The binder covers a mostly helical surface on a thioesterase from Flavobacteriales. An N-terminal helix there displays hydrophobic side chains among arginines and lysines, and a second helical stretch lies alongside. The binder is a 67-residue miniprotein with four helices. All structures and binding outcomes here come from computational prediction, and none has been measured in an assay.

Target sequence (possibly a single domain of the protein): MYPYLRLVRVLIKKKFQPKLDFYSRDSDTIPLMVLPQDIDPFFELNNGRYVTLLDLGRYGYGTRVDINGFLKKNKWSLTITGTYNEYRHRLRLFQRFELKTNIIGYDTNWFYFFQKIERNGKTHMASVVKYAFTSKNGIVKPEEVVKAMGEPYDPNQLPKWVTEIGQHQVFKK

Starting binder sequence: DDLEDLLDFIQSMFGGNSELGEIIAALVKKILREAGPKDVVEYLDKMDDEEFAEFFKEVKEKYKKKQ

Predicted complex (target, then binder):
């Protein structure tokens, strides 16, 4: 079941925190706790559930940068097109953790989030989330989006390892 | 204003459910009444996720009782 109540709390809290610039490299942090609905039969946070909880961080980040007004004005939506996830350490029932979210940047085709789940200074899970702005006519290229923000277009600032993740396409088979 | 934008955004995420939107509006109003705008973050941070769920249930039940 999607964590609707935790989402509502995140959205309210983030509305009242200081705004971030859309291009901010600063992380937004959400404190969370592993709940009974999040665990698998081995009493650990389920790998798919990590991905569900990451969604809360992106909604929170979007609220802090005030993205909804921008999307509405342009009649755009955001669409996840891929994720790359690495899991290092388990989380157990009722353990508290921090979910951190920041934008990495964009290339000519895609935008990228970086997200981490941390507890006591240790990274338990990390994710690169590839996404796009979309309209009723399909994908909106990052150049058009960046120009609509009133910013200079500069698509060559991603770390090489992120660029390599973004270049791989499973669906070319 | 900004509050209306937040409520509209939340309601759109739940498929435009007017009852849920009204319950969430009641929740936000209760938080603002008890904490004030500048203390909302601190007010929410006093609760863990389970305590917030109970807080929401209380607001939901009061809303349904008024209906």
């Amino acid at each position: 079941m999607y964590p609707y109540l935790r989402l509502v709390r995140v959205l309210i809290k983030k509305k009242f925190q200081p705004k971030l610039d859309f291009y901010s490299r600063d992380s937004d942090t959400i404190p969370l706790m592993v709940l009974p609905q999040d665990i698998d039969p081995f009493f650990e946070l389920n790998n798919g559930r990590y991905v569900t909880l990451l969604d809360l961080g992106r909604y929170g980040y979007g609220t802090r940068v005030d993205i909804n007004g921008f999307l509405k004005k342009n009649k755009w939506s955001l669409t996840i097109t891929g994720t790359y996830n690495e899991y290092r350490h388990r989380l157990r029932l009722f353990q508290r953790f921090e979910l951190k979210t920041n934008i990495i940047g964009y290339d000519t085709n895609w935008f990228y989030f970086f997200q981490k789940i941390e507890r006591n200074g240790k990274t338990h899970m990390a994710s690169v989330v590839k996404y796009a702005f979309t309209s009723k006519n399909g994908i909106v290229k990052p150049e058009e989006v960046v120009k609509a923000m009133g910013e200079p277009y500069d698509p060559n600032q991603l770390p090489k390892w992120v660029t390599e993740i973004g270049q791989h396409q499973v669906f070319k088979k | 204003d900004d509050l209306e934008d937040l409520l509209d955004f939340i309601q759109s995420m739940f498929g435009g459910n007017s009852e849920l939107g009204e319950i969430i509006a009641a929740l936000v109003k209760k938080i603002l009444r008890e904490a004030g705008p500048k203390d909302v973050v601190e007010y929410l941070d006093k609760m863990d996720d389970e305590e917030f769920a109970e807080f929401f249930k209380e607001v939901k039940e009061k809303y349904k009782k008024k209906q």

Mutations always refer to the binder, and target residues are marked as such.

The binder carrying S12D+M13I+D48S is predicted to outperform the starting design in binding the target. In helix 1, S12 has no steady contact, while D12 grazes target N68. M13 rests on target L7, whereas I13 meets target L11 and Y59. The loop residue at 48 gives up target M33 and a salt bridge to target R96 for a backbone hydrogen bond to target R9, and binder D5 gains a salt bridge to target K15. Better hydrophobic seating of helix 1 may contribute, but the effects cannot be separated. All three mutations are carried forward.

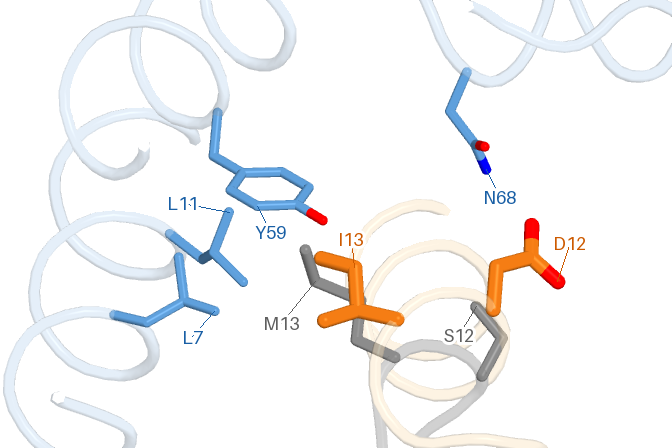
M13I and S12D near target L7, L11, Y59 and N68, with old side chains in gray, new ones in orange and target residues in blue. The close-ups each come from a single predicted structure, whose polar contacts are dashed; some don't hold up in repeat predictions, and the text doesn't count them.

Upon V40I+S48I+D49S, the complex is predicted to form far less readily than with the best design so far. Beforehand, V40 touches target F16, the S48 backbone bonds to target R9, and D49 forms a salt bridge with that arginine and contacts target L35. The mutant has no reliable placement on the target. Losing the negative charge beside R9 is a plausible cause, though either isoleucine could also interfere.

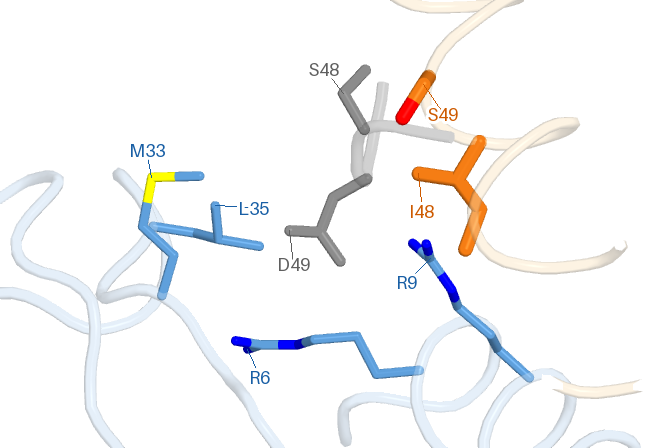
S48I and D49S overlaid on the earlier pose, with target R6, R9, M33 and L35.

Once F14H+I24F+L44V is introduced, the modelled interaction is severely undermined. In the best design so far, F14 lies against target Y4 and V8, and I24 against target V8. L44, in helix 3, contacts target I12 and K13 while its backbone bonds to target R9. No dependable complex emerges for the mutant. Histidine is more polar than phenylalanine and valine is shorter than leucine, so either could weaken the hydrophobic contact, but this mutant alone cannot assign blame.

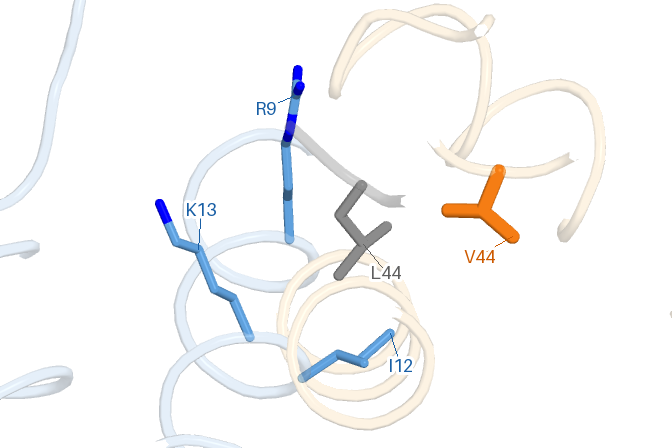
L44V overlaid on the earlier pose, with target R9, I12 and K13.

Comparing F14L+L27Y+V28R with the best design so far, predicted binding strongly favors the existing design. The mutations remove the ring that meets target Y4 and V8, enlarge a residue that only brushes target I12, and put a charge where V28 rests on target I12 and F16. The mutant's position is unresolved. Arginine is probably hard to accommodate against such nonpolar partners.

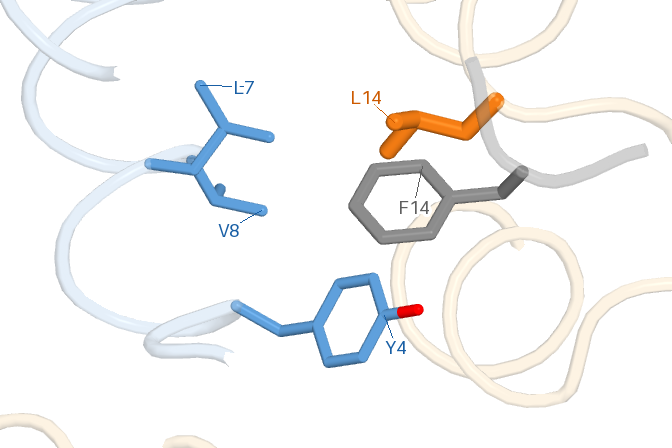
F14L with target Y4, L7 and V8.

With L44V alone, the binder is predicted to fall far short of the best design so far. The leucine's contacts with target R9, I12 and K13 give way to no trustworthy pose. Valine keeps the same backbone groups, but it has less reach and its branched beta carbon suits a helix less well, which may spoil both packing and hydrogen-bond geometry. This mutation could by itself account for the result of F14H+I24F+L44V.

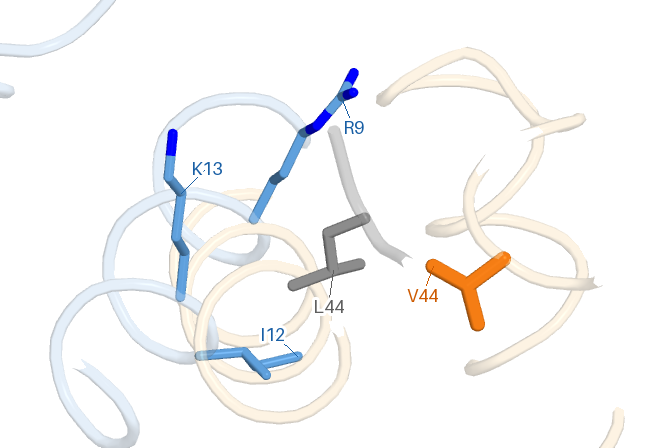
L44V superimposed on the earlier pose beside target R9, I12 and K13.

Upon F9L, the complex is expected to form more readily. F9, in helix 1, touches target L11, Y59, T63 and N68, while L9 retains only N68. Lost contacts do not explain a gain, although the smaller side chain may let the helix settle more comfortably. F9L joins the best design so far.

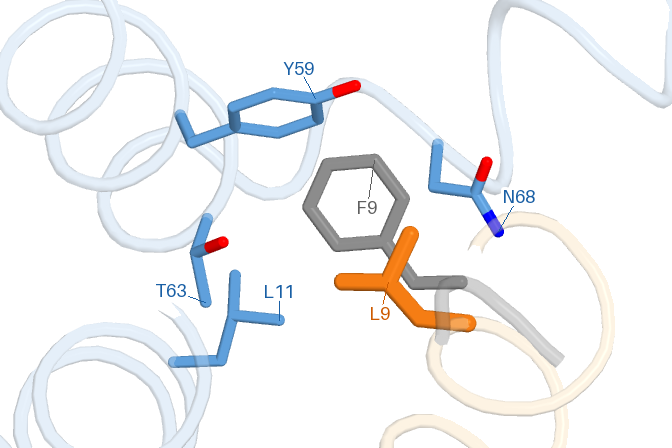
F9L with target L11, Y59, T63 and N68.

Once L6M+L9Y+F14L is introduced, the predicted interaction is weakened. L6 contacts target L11, I12 and K15, whereas M6 lies toward target K15 and F16. Y9 adds target T63 to the N68 contact, but L14 only skims target L7 and V8, where F14 sits against Y4 and V8. Binder I10 gains target L11, while D2 and D5 lose packing around target K15. Looser contact toward both ends of helix 1 may outweigh the additions.

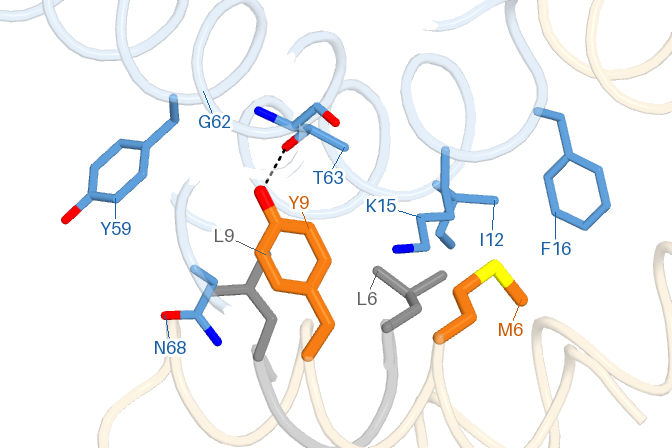
L9Y and L6M with target I12, K15, F16, Y59, T63 and N68.

Between L44V, now on the background containing F9L, and the best design so far, the predicted advantage lies heavily with the latter. L44 again rests on target I12 and K13 and bonds through its backbone to target R9, and the valine mutant again cannot be placed with confidence. The improvement in helix 1 does not compensate for this change in helix 3.

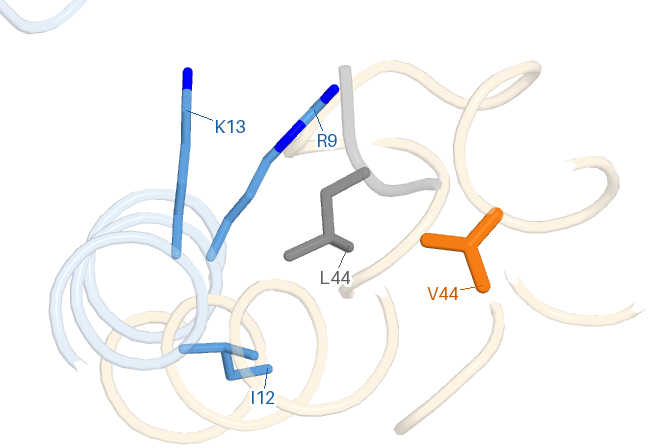
L44V laid over the earlier pose next to target R9, I12 and K13.

The binder carrying L9Q is predicted to match the best design so far in binding the target. Packing against target N68 is exchanged for a hydrogen bond to target T63. Position 9 thus seems to lie at a partly polar edge, where a medium-sized side chain can be either hydrophobic or hydrogen bonding. Leucine is retained.

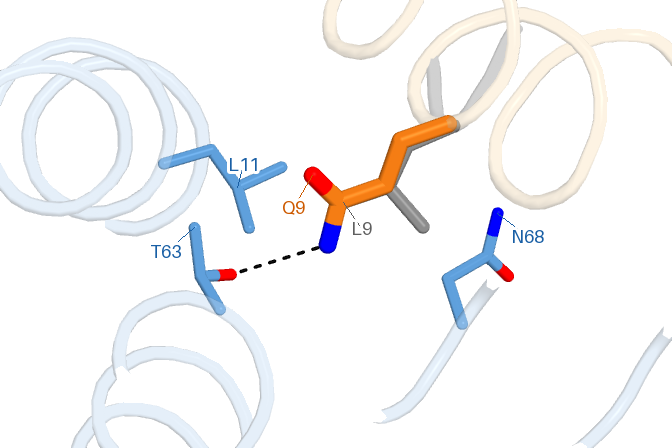
L9Q with target L11, T63 and N68.

Upon P37V+V41H+L44D, the modelled complex forms far less readily. All three positions are in helix 3, where P37 touches target F16, V41 touches target K13, F16 and Q17, and L44 spans target R9, I12 and K13. No convincing pose remains. Although basic residues are nearby, aspartate at 44 would face target I12 and probably cannot replace leucine's nonpolar surface. The other mutations may add to the loss.

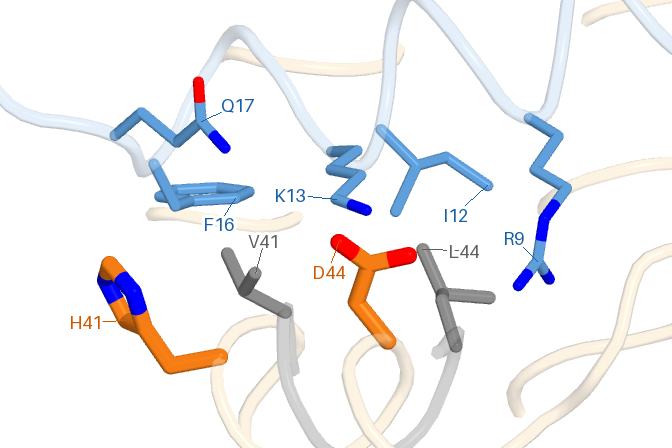
L44D and V41H with target R9, I12, K13, F16 and Q17.

Once V41L is made, the computed interaction is weakened. Leucine touches target K13, F16 and Q17 just as valine does. Elsewhere, binder P37 loses target F16 and binder F14 gains target L7. These contacts offer little explanation, though the longer side chain may nudge the start of helix 3 away from the target.

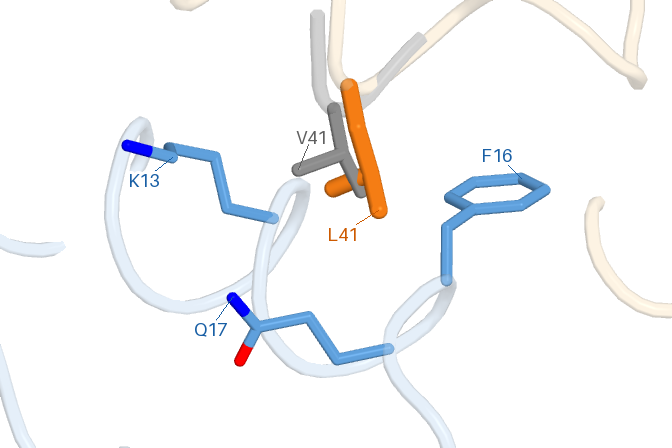
V41L with target K13, F16 and Q17.

For L9F+V41I+F52L against the best design so far, predicted binding favors the existing design by a wide margin. F9 regains target L11 and Y59, I41 keeps the valine's partners, and L52 in helix 4 still meets target L5 and R9. Binder L27 and I31 gain contacts, while D2, D5 and F14 lose some. Restoring F9 undoes an earlier improvement, but the contacts do not account for the size of the drop.

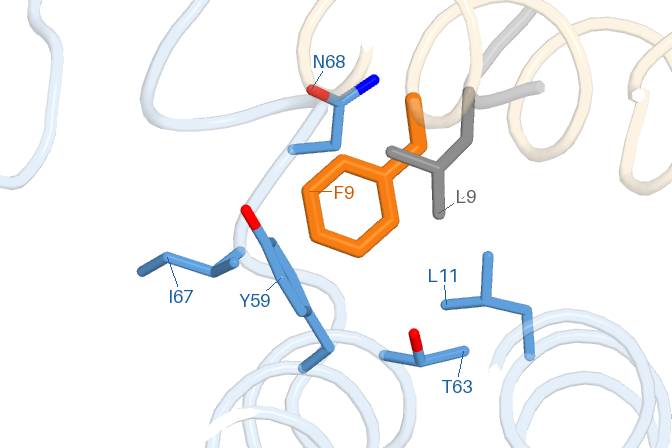
L9F with target L11, Y59, T63, I67 and N68.

With L6R+L9W+L32W, the binder is predicted to underperform the best design so far. R6 hydrogen bonds to the backbone of target K15 and touches target F16, but leaves target L11 and I12. W9 moves from the leucine's partner, target N68, onto target L11, I12 and K15. W32 keeps target F16. Binder D8 gains a salt bridge to target K15 as D2 and D5 lose their packing there. Helix 1 appears to rearrange around the larger side chains, perhaps with a poorer fit.

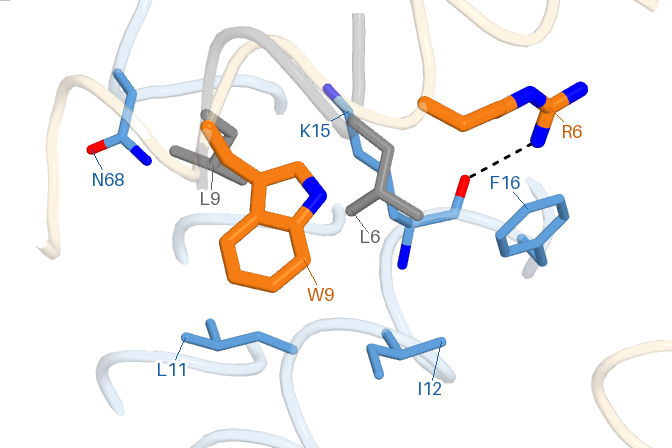
L6R and L9W with target L11, I12, K15, F16 and N68, the old binder overlaid on the new pose.

Upon L3K+L27M+P37F, the complex is expected to form much less readily. L3 and L27 only graze target F16 and V8, respectively, while P37 rests on target F16. The mutant has no settled pose. A bulky ring at 37 could crowd F16, or the mutations could disturb the binder's own fold, but neither possibility is isolated.

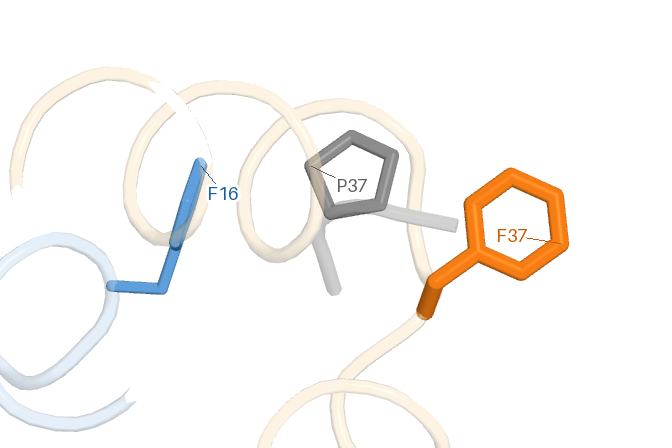
P37F overlaid on the earlier pose beside target F16.

Once L44Y+D45N+F56I is introduced, the predicted interaction is badly undermined. The mutations enlarge the residue on target I12 and K13, remove the D45 salt bridge to target K13, and take away the helix 4 ring that meets target Y4 and L5. No reliable complex is found. Together with the valine results, this suggests a close fit at 44, although the other losses could matter as much.

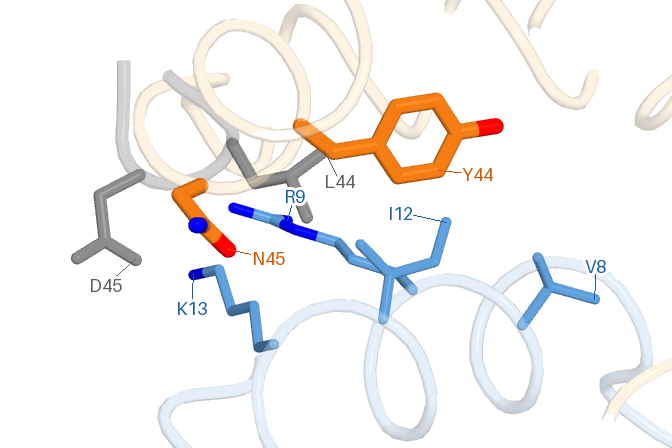
L44Y and D45N with target V8, R9, I12 and K13.

Setting F14Q+L44Q+F52L against the best design so far gives the existing design a large predicted advantage. F14 normally covers target Y4 and V8, L44 covers target I12 and K13, and F52 covers target L5 and R9. The mutant cannot be positioned with any certainty. Unlike at position 9, the glutamines here would face largely nonpolar surface, where their amides probably lack partners.

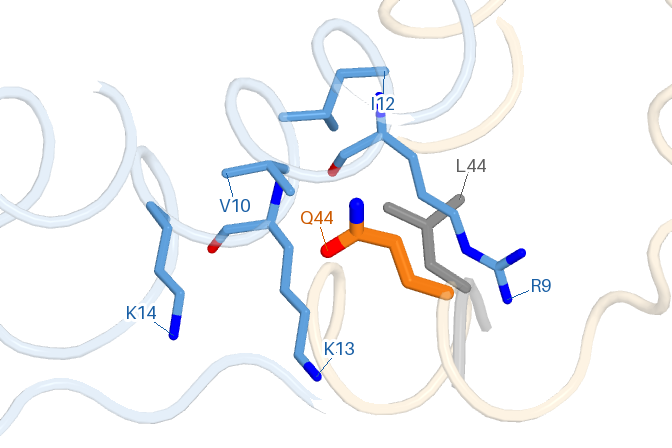
L44Q overlaid on the earlier pose, with target R9, V10, I12, K13 and K14.

The binder carrying L6P+I31D+L32T is predicted to bind far more weakly than the best design so far. The pose shifts, and P6 merely brushes target Y4 and V8 instead of resting on target L11, I12 and K15. In helix 2, D31 and T32 make no lasting contact, losing a light touch on target I12 and packing on target F16. Proline likely distorts helix 1, while the polar replacements remove hydrophobic surface.

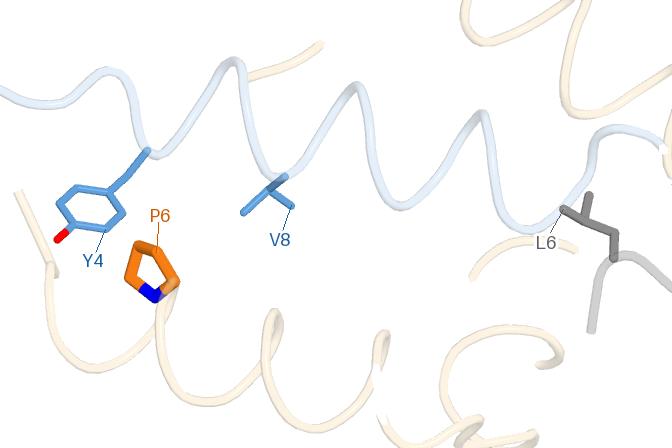
L6P with target Y4 and V8, the old binder overlaid on the new pose.

Upon D8T+P37V+F56N, the modelled complex forms far less readily. D8 only just reaches target K72, P37 touches target F16, and F56 lies on target Y4 and L5. The mutant yields no credible pose. Replacing a large hydrophobic ring with a small amide is a likely contributor, though P37V is also untested alone.

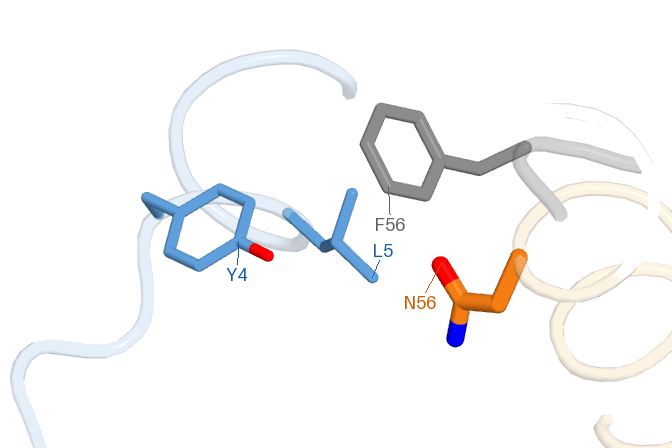
F56N overlaid on the earlier pose, with target Y4 and L5.

Once I24F+L32V+D39G is introduced, the predicted interaction is strengthened. I24, in helix 2, touches only target V8, whereas F24 spreads across target Y4, L5 and V8. V32 keeps the contact with target F16, and position 39 has no steady target contact before or after. Binder I10 and I31 gain packing on target V8 and I12, respectively. The broader reach of F24 is an appealing explanation, but it is not isolated. Its earlier appearance in a much weaker mutant came alongside L44V. All three mutations are kept.

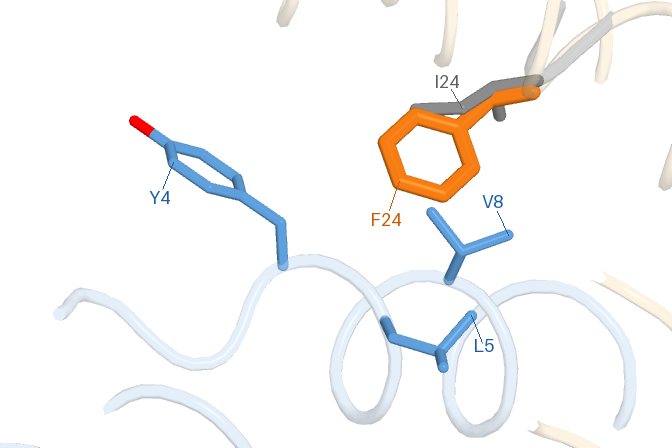
I24F with target Y4, L5 and V8.

This mutant is the best design overall. It carries F9L+S12D+M13I+I24F+L32V+D39G+D48S, has a confidently modelled interface, and is predicted to bind far better than the starting design.

Final binder sequence: DDLEDLLDLIQDIFGGNSELGEIFAALVKKIVREAGPKGVVEYLDKMSDEEFAEFFKEVKEKYKKKQ

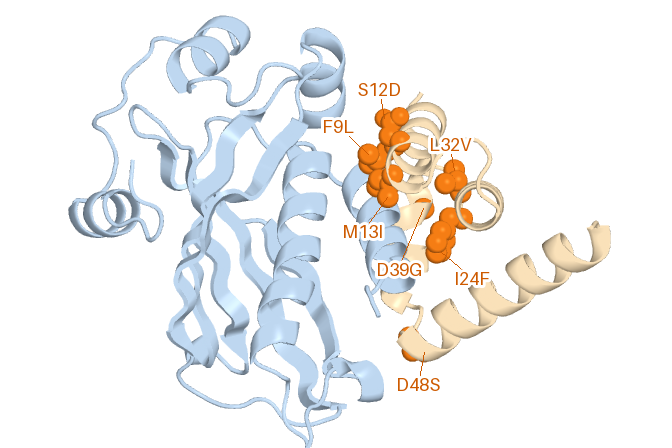
The whole final complex, with the target in pale blue, the binder in pale orange and side chains that differ from the start as orange spheres.

The predictions favor a binder that covers the hydrophobic face of the target's N-terminal helix. Aromatic F14, F24, F52 and F56 gather around target Y4, L5 and V8. Aliphatic L6, V28, I31 and L44 cover target L11 and I12, and valines at 32, 40 and 41 surround target F16. The clearest single preferences are for leucine over valine at 44, valine over leucine at 41, and leucine over phenylalanine at 9, where glutamine does about as well as leucine.

Around this core, the favored design pairs acidic side chains with the target's basic ones: D5 with target K15, D12 with target K72, D45 with target K13 and D49 with target R9. The backbone at 44, 47 and 48 also hydrogen bonds to target R9. The predictions argue against shortening L44 and, less directly because those mutations come in groups, against polar or charged residues on the hydrophobic face, proline within helix 1, and replacing the rings at 14, 52 and 56.